# Reshaping a nanobody surface against a DM13 domain, one mutation at a time

The target is a DM13 domain-containing protein from Rhabditida.

Target sequence: MGIQKYLTAIPLNSTLAPQPFCCITNPGSPWRGVIGKHYEAATEPIEVLDAKTILLPGFRFKGTQPPDGWIYTGKGAINQNTGKKAMVLGRDEPGHHCALHEDYDGSKDLVARLADDQTIYDIDFISIFCYQYDVNFGHISFQLDPENNPVPAFIPPVSSRPLPKIQPGPHC

Starting nanobody, the binder: QVQLVESGGGLVQAEGSLRLSCLVSGDILSTNNFGWYRQAPGKQREFVARINPQGITFYADSVRGRFTISKDNSKKTLYLQMGSLQPEDTAVYYCRLVGPDGYWGQGTQVTVSS

Modelled complex:
């Protein structure tokens, strides 16, 4: 029994169709993604699945310790005014979007959806961010552009593929 | 339900080689990210290597140049060729479907003796 495929309106010549971008890497450690300074924030190299969807493999964060923590995406300086909180698929929903109050030990991969007014081309940072106190726990900087780094358009999935289930922390 | 079955582990002397295999159920190897991870006693499970649908590979710094991840879509098999093995490579090695589905294999033991 077939499970599911994402379909696009683009012709199915796979050598010409946009593909997920792999990967956003740390310049000093290209086998790593985020290398954070606080609360063990870290990821493996980050993959862009489509224009609004990013894969955060091997996600680490001691979310039970800081006041709050968010997957935070934006452009320029990293502060409360420059980004938006991305949703974690299988965990967050419109109207129920919660800080990461759980510990993540690298055994799970997170899939993040950018805010409605963002695409991967509108941002140059992904941060694990304390919004309450305006503190960057760790980030990765990058710049993609549609001409050199085309990715699949965002198409809402018609999918029977289960998303990871991650319960929000007790402070939501 | 995805199933991932590792094989090829064993005991090997330092500087030796092994090839690990992971048989993947279903026709999902060509369209998903797959990886090898390992866990030594008393340590957290760590990333070893990853291959994406387009065949782009990534390696942990500790194995780059010594290990090669590859796949054969027609055989539904993911491989890890391990060369120049050292005692520090001793661990249980896991095959993983990376991404939203998050499935792990049962693991295969690799032991490198000096």
């Amino acid at each position: 029994m077939g499970i599911q495929k994402y379909l696009t309106a683009i012709p199915l010549n796979s050598t010409l169709a946009p593909q997920p971008f792999c990967c956003i890497t740390n310049p000093g450690s290209p086998w790593r993604g985020v290398i954070g300074k606080h609360y063990e924030a870290a990821t493996e190299p980050i993959e862009v699945l489509d224009a609004k969807t990013i894969l955060l493999p091997g996600f680490r964060f001691k979310g039970t310790q800081p006041p709050d923590g968010w997957i935070y995406t934006g452009k320029g300086a990293i502060n409360q005014n420059t980004g938006k909180k991305a949703m974690v698929l299988g965990r967050d929903e419109p109207g129920h979007h919660c800080a990461l109050h759980e510990d993540y030990d690298g055994s799970k991969d997170l899939v993040a959806r950018l805010a409605d007014d963002q695409t991967i081309y509108d941002i140059d940072f992904i941060s694990i961010f304390c919004y309450q106190y305006d503190v960057n726990f760790g980030h990765i900087s990058f710049q993609l552009d549609p001409e050199n780094n085309p990715v699949p358009a965002f198409i809402p999935p018609v999918s029977s593929r289960p998303l990871p289930k991650i319960q929000p922390g007790p402070h939501c | 339900q995805v199933q991932l079955v590792e094989s090829g582990g064993g005991l090997v002397q330092a500087e030796g080689s092994l090839r690990l295999s992971c048989l993947v159920s279903g026709d999902i190897l060509s369209t998903n990210n797959f990886g090898w991870y390992r866990q030594a006693p008393g340590k957290q499970r760590e990333f070893v290597a990853r291959i994406n649908p387009q065949g782009i590979t990534f390696y942990a710094d500790s194995v780059r140049g010594r290990f090669t991840i590859s796949k054969d879509n027609s055989k539904k098999t993911l491989y890890l060729q391990m060369g120049s093995l050292q005692p520090e490579d001793t661990a249980v090695y896991y095959c993983r479907l990376v991404g939203p589905d998050g499935y792990w294999g049962q693991g295969t033991q690799v032991t490198v003796s000096s």

Residues are numbered sequentially along each chain as shown. Every structure here, and every verdict that a mutation helps or hurts binding, is computed; none has been checked by measurement.

1. The first step changes Val98 to Ile in CDR3, the binder's third variable loop. In the starting design, Val98 packs against the target's Asp109, lying along that residue rather than bonding to its charge. The mutation brings a predicted gain, and Ile98 becomes part of the template. The new side chain still packs on Asp109, and the binder's Asn52, in CDR2, now also packs on the target's Cys22. Ile is one carbon larger than Val and equally nonpolar, so a slightly fuller contact is the likely reason.

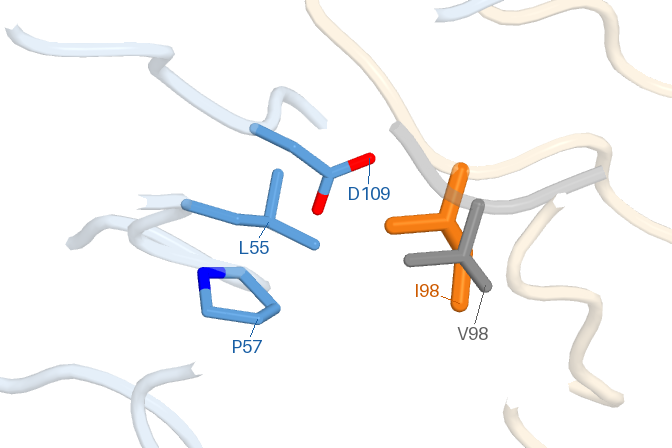
Val98 to Ile on the binder, with the old side chain in gray, the new one in orange and the target's Leu55, Pro57 and Asp109 in blue. Only one of the repeated predictions is pictured each time, with dashes for its possible hydrogen bonds; the text counts only contacts that most of the models share.

2. Next comes Ile56 to Leu, in CDR2. Ile56 packs on the target's Cys22 at the edge of the interface. The swap looks mild, since the two side chains have the same atoms in a different branching pattern, yet the result is a large predicted loss, and Ile56 stays. The model finds no placement of the Leu56 variant that it trusts, so there are no new contacts to compare. Size and polarity barely differ here, and the contacts do not explain the result; side-chain shape may matter, but that is only a guess.

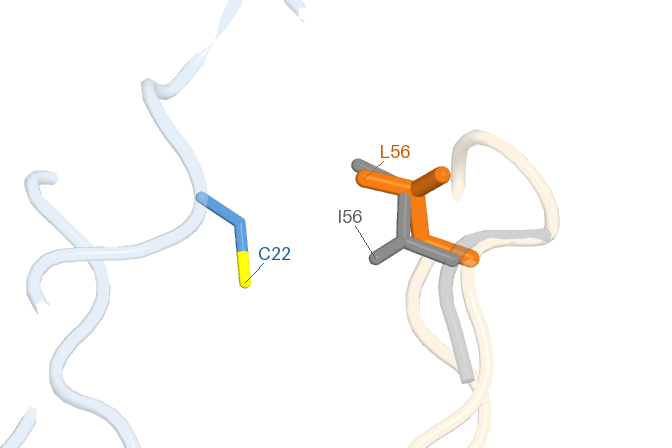
Ile56 to Leu on the binder, beside the target's Cys22.

3. The third step takes Arg96 to Ser in CDR3. Arg96 does two jobs in the template: its side chain forms a salt bridge with the target's Asp109 and hydrogen-bonds to the backbone of the target's Ser107. Binding is predicted to suffer a large loss, and the template keeps Arg96. No reliable arrangement of the complex emerges with Ser96. Ser is short and uncharged, so it cannot replace the salt bridge, which probably accounts for much of the damage.

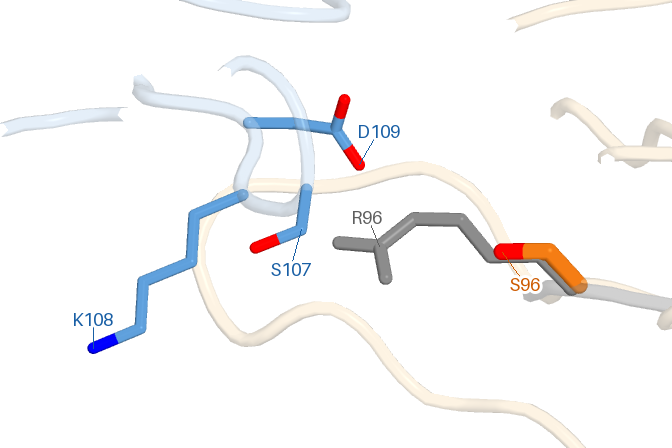
Arg96 to Ser on the binder, with the variant laid onto the earlier design's pose, near the target's Ser107, Lys108 and Asp109.

4. Here Gly99 becomes Arg, again in CDR3. Gly99 has no side chain to offer; its contribution is a hydrogen bond from its own backbone to the target's Asp109. One could imagine a positive charge being welcome beside that acid, or a long side chain being too much for the space. The prediction is a large loss, and Gly99 remains. The modelled complex is too uncertain to show where Arg99 would go. A plausible reading is that the added bulk disturbs a close backbone contact, and that the attraction of opposite charges does not make up for it.

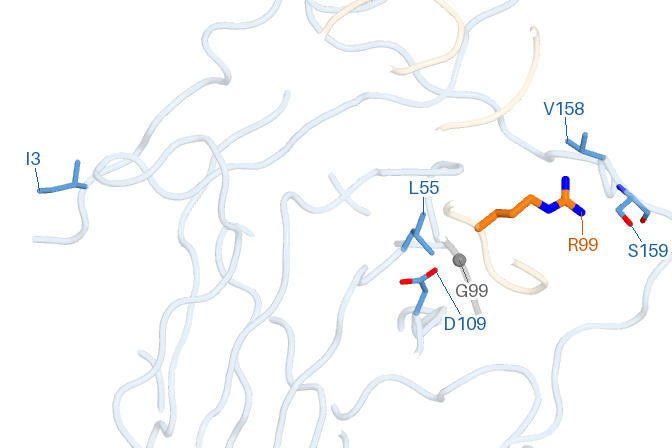
Gly99 to Arg on the binder, with the target's Ile3, Leu55, Asp109, Val158 and Ser159.

5. The fifth step returns to position 98 and changes Ile98 to Asn. In the template, Ile98 packs on the target's Asp109. A large loss is predicted, so the template holds on to Ile98. With Asn in its place, the model no longer gives a dependable pose. Asn is smaller and polar, and it probably gives up the nonpolar packing that Val and Ile both supply at this position.

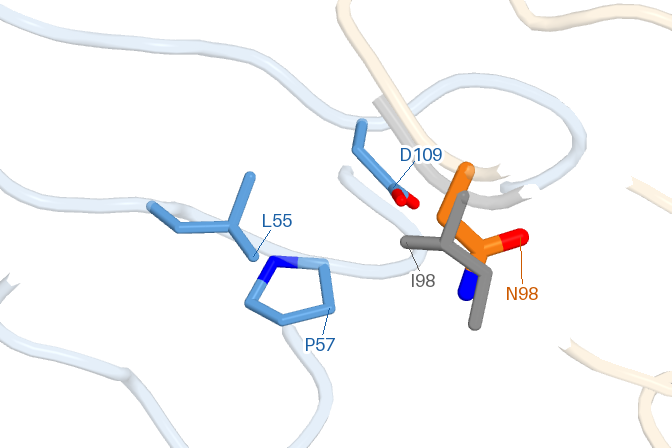
Ile98 to Asn on the binder, close to the target's Leu55, Pro57 and Asp109.

6. Attention moves to CDR1, the first variable loop, with Asn33 to Arg. Asn33 hydrogen-bonds to the target's Glu47, a negatively charged residue. The step gives a predicted gain, and Arg33 joins Ile98 in the template. Arg33 forms a salt bridge with Glu47 and also packs on it and on the target's Ile3. Elsewhere, the binder's Val2 comes to pack on the target's Met1 and its Phe58 on Trp31, while Asn32 loses a hydrogen bond to the backbone of Ile3 and Asn52 loses its packing on Cys22. Pairing a positive charge with Glu47 is the likeliest source of the improvement.

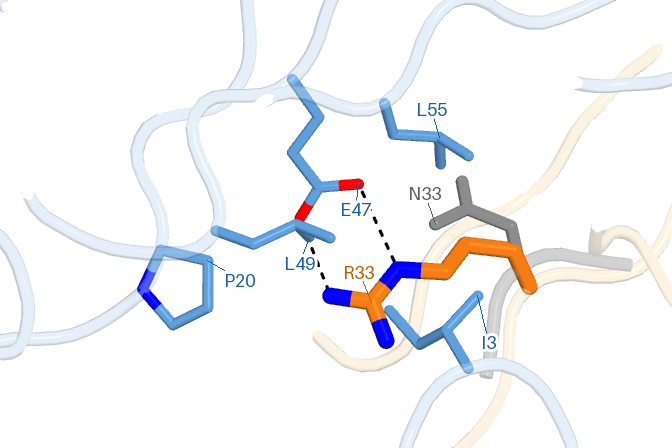
Asn33 to Arg on the binder, facing the target's Ile3, Pro20, Glu47, Leu49 and Leu55.

7. The same position is then changed from Arg33 to Phe. Arg33 now holds the salt bridge to the target's Glu47 and packs on Ile3 and Glu47. Phe is large and aromatic, able to pack but not to pair with a charge. The outcome is a large predicted loss, and Arg33 is retained. Phe33 does find partners, packing on the target's Ile3, Glu47 and Leu49, and the binder's Asp101 gains a hydrogen bond to the backbone of Gly2. The extra packing apparently does not repay the lost charge pairing with Glu47.

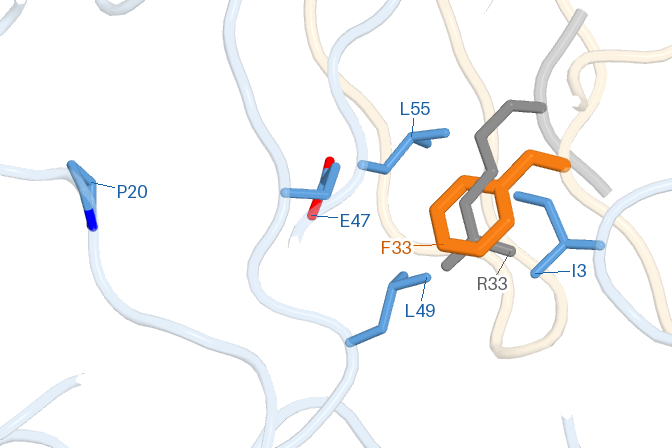
Arg33 to Phe on the binder, among the target's Ile3, Pro20, Glu47, Leu49 and Leu55.

8. One residue earlier in CDR1, Asn32 is changed to Phe. Asn32 makes only light contact with the target's first residues, Met1, Gly2 and Ile3. The prediction is again a large loss, and Asn32 stays in place. The model cannot settle on a trustworthy position for the Phe32 variant. Such slight original contacts do not account for so large an effect; the much greater bulk of Phe may be poorly tolerated, but nothing in the contacts confirms it.

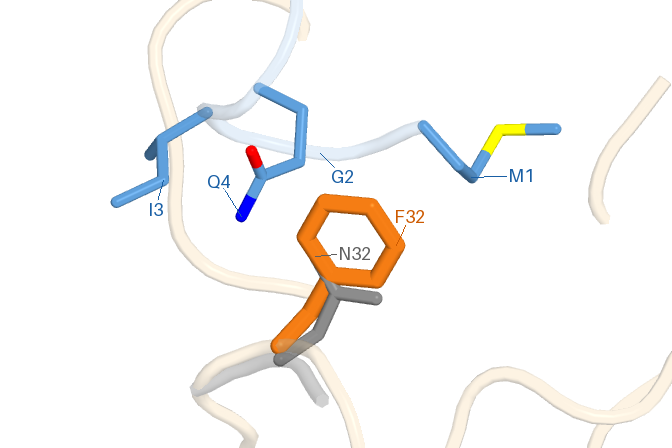
Asn32 to Phe on the binder, with the variant laid onto the earlier design's pose, beside the target's Met1, Gly2, Ile3 and Gln4.

9. Position 98 is tested once more, this time with Ile98 to Arg. Ile98 packs on the target's Asp109, so a positive side chain here would have an acid nearby. Even so, binding is predicted to fall by a large margin, and Ile98 is kept. The variant yields no pose firm enough to show whether Arg98 ever meets Asp109. Like Asn before it, Arg replaces a compact nonpolar side chain with a polar one, and that change of character is the likely problem.

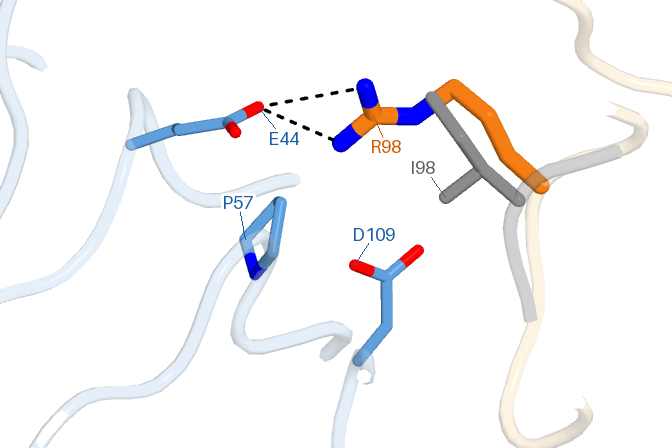
Ile98 to Arg on the binder, near the target's Glu44, Pro57 and Asp109.

10. In CDR2, Asn52 is changed to Asp, a swap of nearly equal size that adds a negative charge. Asn52 touches the target's Cys22 and Glu47 only lightly. The step ends in a predicted loss, and the template keeps Asn52. Asp52 sits with its negative charge close to that of Glu47. Repulsion between the two acids is a simple explanation.

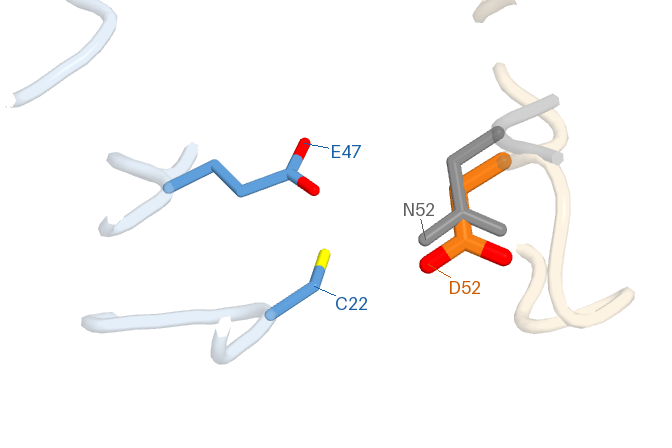
Asn52 to Asp on the binder, next to the target's Cys22 and Glu47.

11. The next mutation is Pro100 to Glu, in CDR3. Pro100 packs on the target's Tyr6, Val111 and Ile166, a largely nonpolar group. This brings a predicted loss, and Pro100 remains. Glu100 makes only faint contact with the target's Leu89, Asp109 and Val111. Three contacts made by other binder residues vanish as well: Val2 with Met1, Phe58 with Trp31, and the salt bridge between Asp101 and the target's Lys5. A charged side chain is probably a poor match for nonpolar surroundings.

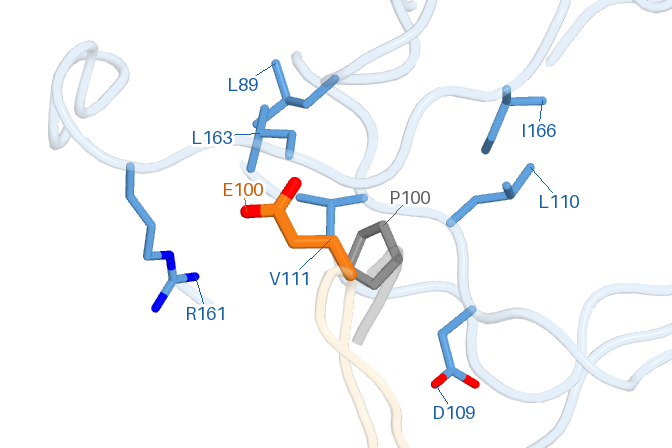
Pro100 to Glu on the binder, with the target's Leu89, Asp109, Leu110, Val111, Arg161, Leu163 and Ile166.

12. Gly99 is now replaced by Tyr, a large aromatic residue. As before, Gly99 offers its backbone in a hydrogen bond to the target's Asp109. The result is a predicted loss, and Gly99 stays. Tyr99 packs on four target residues, Leu49, Leu55, Val111 and Leu163, but the backbone hydrogen bond is gone. So is the packing of Val2 on Met1, of Ile98 on Asp109 and of Pro100 on Tyr6. The new side chain seems to win its own contacts at the expense of its neighbours'.

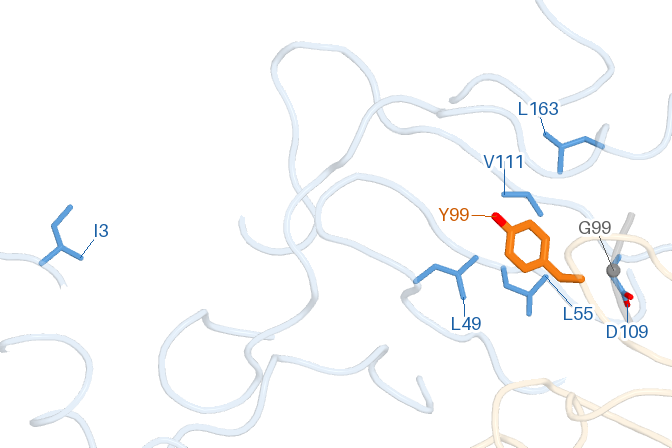
Gly99 to Tyr on the binder, with the target's Ile3, Leu49, Leu55, Asp109, Val111 and Leu163.

13. Position 100 comes up again, with Pro100 to Ser. Pro100 still packs on the target's Tyr6, Val111 and Ile166. Ser is small and polar but carries no charge. A large loss is predicted, and Pro100 is not replaced. Ser100 makes slight contact with Asp109 and Val111, and the whole binder shifts on the target. The same three contacts disappear as with Glu100: Val2 with Met1, Phe58 with Trp31 and Asp101 with Lys5. Ser probably offers too little nonpolar surface to hold this part of the loop in place.

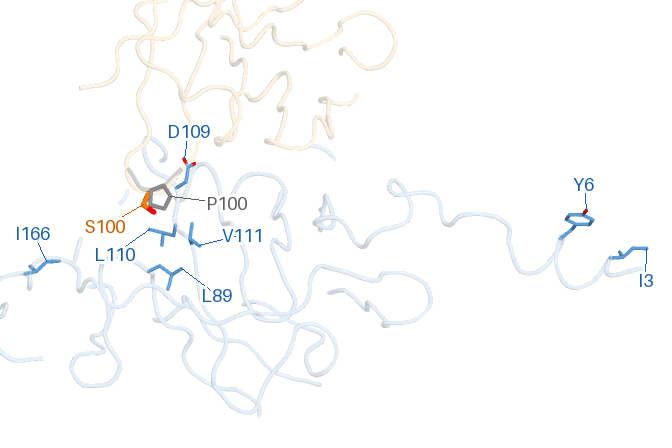
Pro100 to Ser on the binder, with the target's Ile3, Tyr6, Leu89, Asp109, Leu110, Val111 and Ile166.

14. In CDR2, Arg50 is changed to Lys, which preserves the positive charge. Arg50 forms a salt bridge with the target's Glu44, and its side chain hydrogen-bonds to the backbone of Pro45. The predicted effect is a large loss, and Arg50 is kept. No believable pose is found for Lys50. Since the charge is unchanged, charge alone cannot be what matters; Arg can form more hydrogen bonds at once than Lys, which may be what lets it serve both partners.

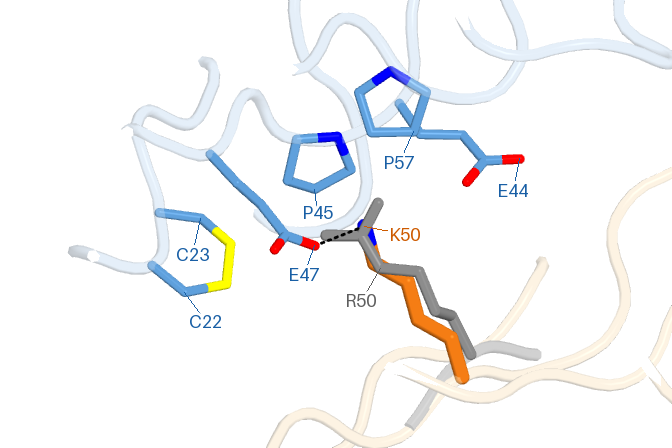
Arg50 to Lys on the binder, with the target's Cys22, Cys23, Glu44, Pro45, Glu47 and Pro57.

15. Arg33 to Glu reverses the charge in CDR1. Arg33 packs on the target's Ile3 and Glu47 and forms a salt bridge with Glu47. A large predicted loss follows, and Arg33 stays. The model gives no secure placement for the variant. Glu33 would set one negative charge against another at Glu47, so repulsion is the probable cause.

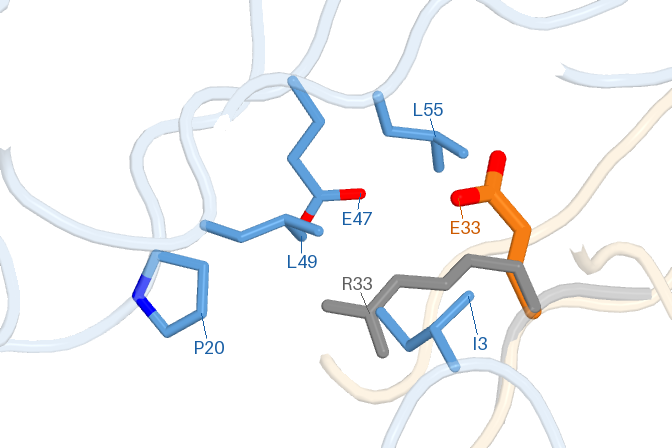
Arg33 to Glu on the binder, with the variant laid onto the earlier design's pose, facing the target's Ile3, Pro20, Glu47, Leu49 and Leu55.

16. Arg50 is tried a second time, now as His. The residue it replaces bridges to the target's Glu44 and hydrogen-bonds to the backbone of Pro45. Once more the loss is predicted to be large, and the template is unchanged. His50 keeps no lasting contact with the target, and Phe58 no longer packs on Trp31. His is shorter than Arg and often uncharged, so it is likely to be a weak partner for Glu44.

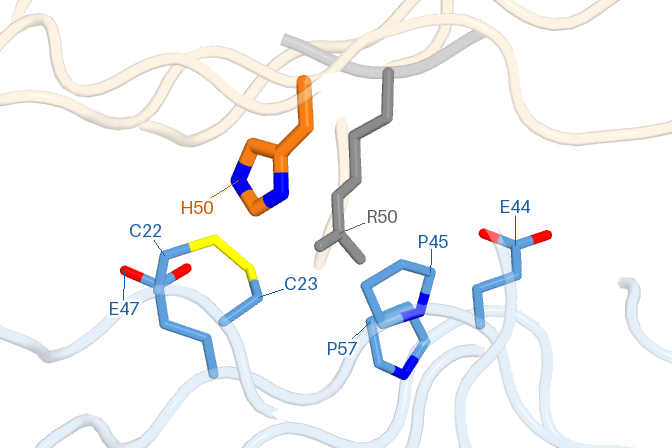
Arg50 to His on the binder, with the target's Cys22, Cys23, Glu44, Pro45, Glu47 and Pro57.

17. This step changes Pro100 to Ile in CDR3. Pro100 packs on the target's Tyr6, Val111 and Ile166. Binding shows a predicted gain, and Ile100 enters the template. Ile100 packs on Leu89, Val111 and Pro164, keeping Val111 while exchanging its other partners. The gain comes even though Val2 loses its packing on Met1 and Asp101 its salt bridge with Lys5. A larger, flexible nonpolar side chain probably suits this greasy patch better than Pro does.

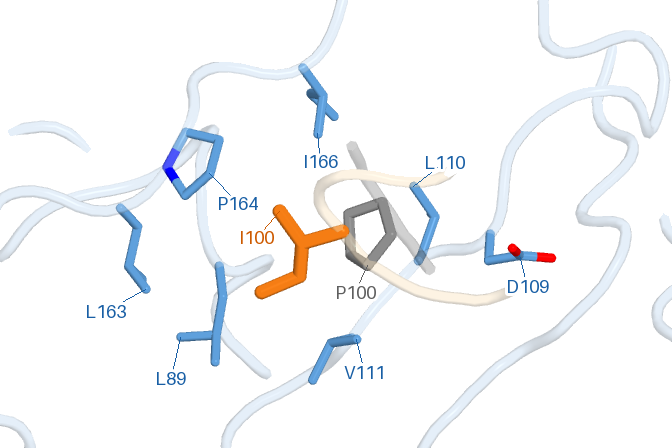
Pro100 to Ile on the binder, with the target's Leu89, Asp109, Leu110, Val111, Leu163, Pro164 and Ile166.

The steps end here, and the last template is the best design overall. It differs from the start by Asn33 to Arg, Val98 to Ile and Pro100 to Ile, which together amount to a large predicted gain. The model is only moderately confident in its interface.

Final design: QVQLVESGGGLVQAEGSLRLSCLVSGDILSTNRFGWYRQAPGKQREFVARINPQGITFYADSVRGRFTISKDNSKKTLYLQMGSLQPEDTAVYYCRLIGIDGYWGQGTQVTVSS

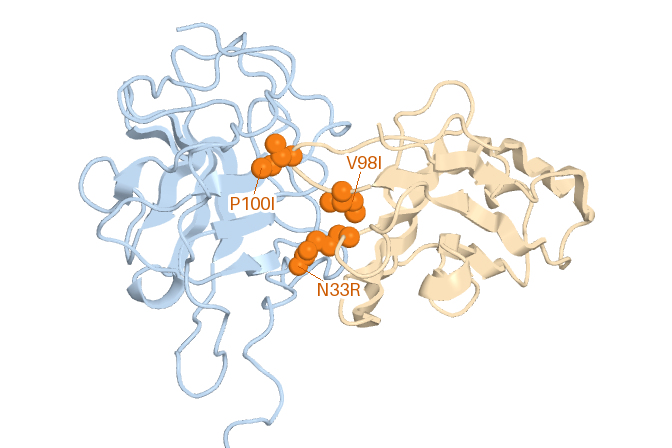
The whole final complex, with the target in pale blue, the binder in pale orange and the side chains that differ from the start as orange spheres.

**What this target wants from a binder**

The predictions favor a binder that answers the target's acids with arginine and its nonpolar patch with compact, greasy side chains. Arg33 is favored opposite Glu47, where Asn is weaker and Phe and Glu are much worse. Arg50 is favored at Glu44 and the backbone of Pro45; neither Lys nor His replaces it. Arg96 serves Asp109 and the backbone of Ser107, though Ser is the only alternative tried.

Positive charge is not welcome everywhere near an acid. Position 98, beside Asp109, favors Ile over Val and disfavors Asn and Arg. Position 100, against Leu89, Val111 and Pro164, favors Ile over Pro, while Glu and Ser lose. Position 99 is best left as Gly, whose backbone bonds to Asp109; both larger residues tried there do worse.

The predictions also advise against a negative charge at position 52, near Glu47, and against Phe at 32 or Leu at 56, although the last two are single results without a clear explanation. Framework residues such as Tyr37, Gln44, Phe47 and Trp104 also touch the target in the final model, but no step tests them, so their importance remains open.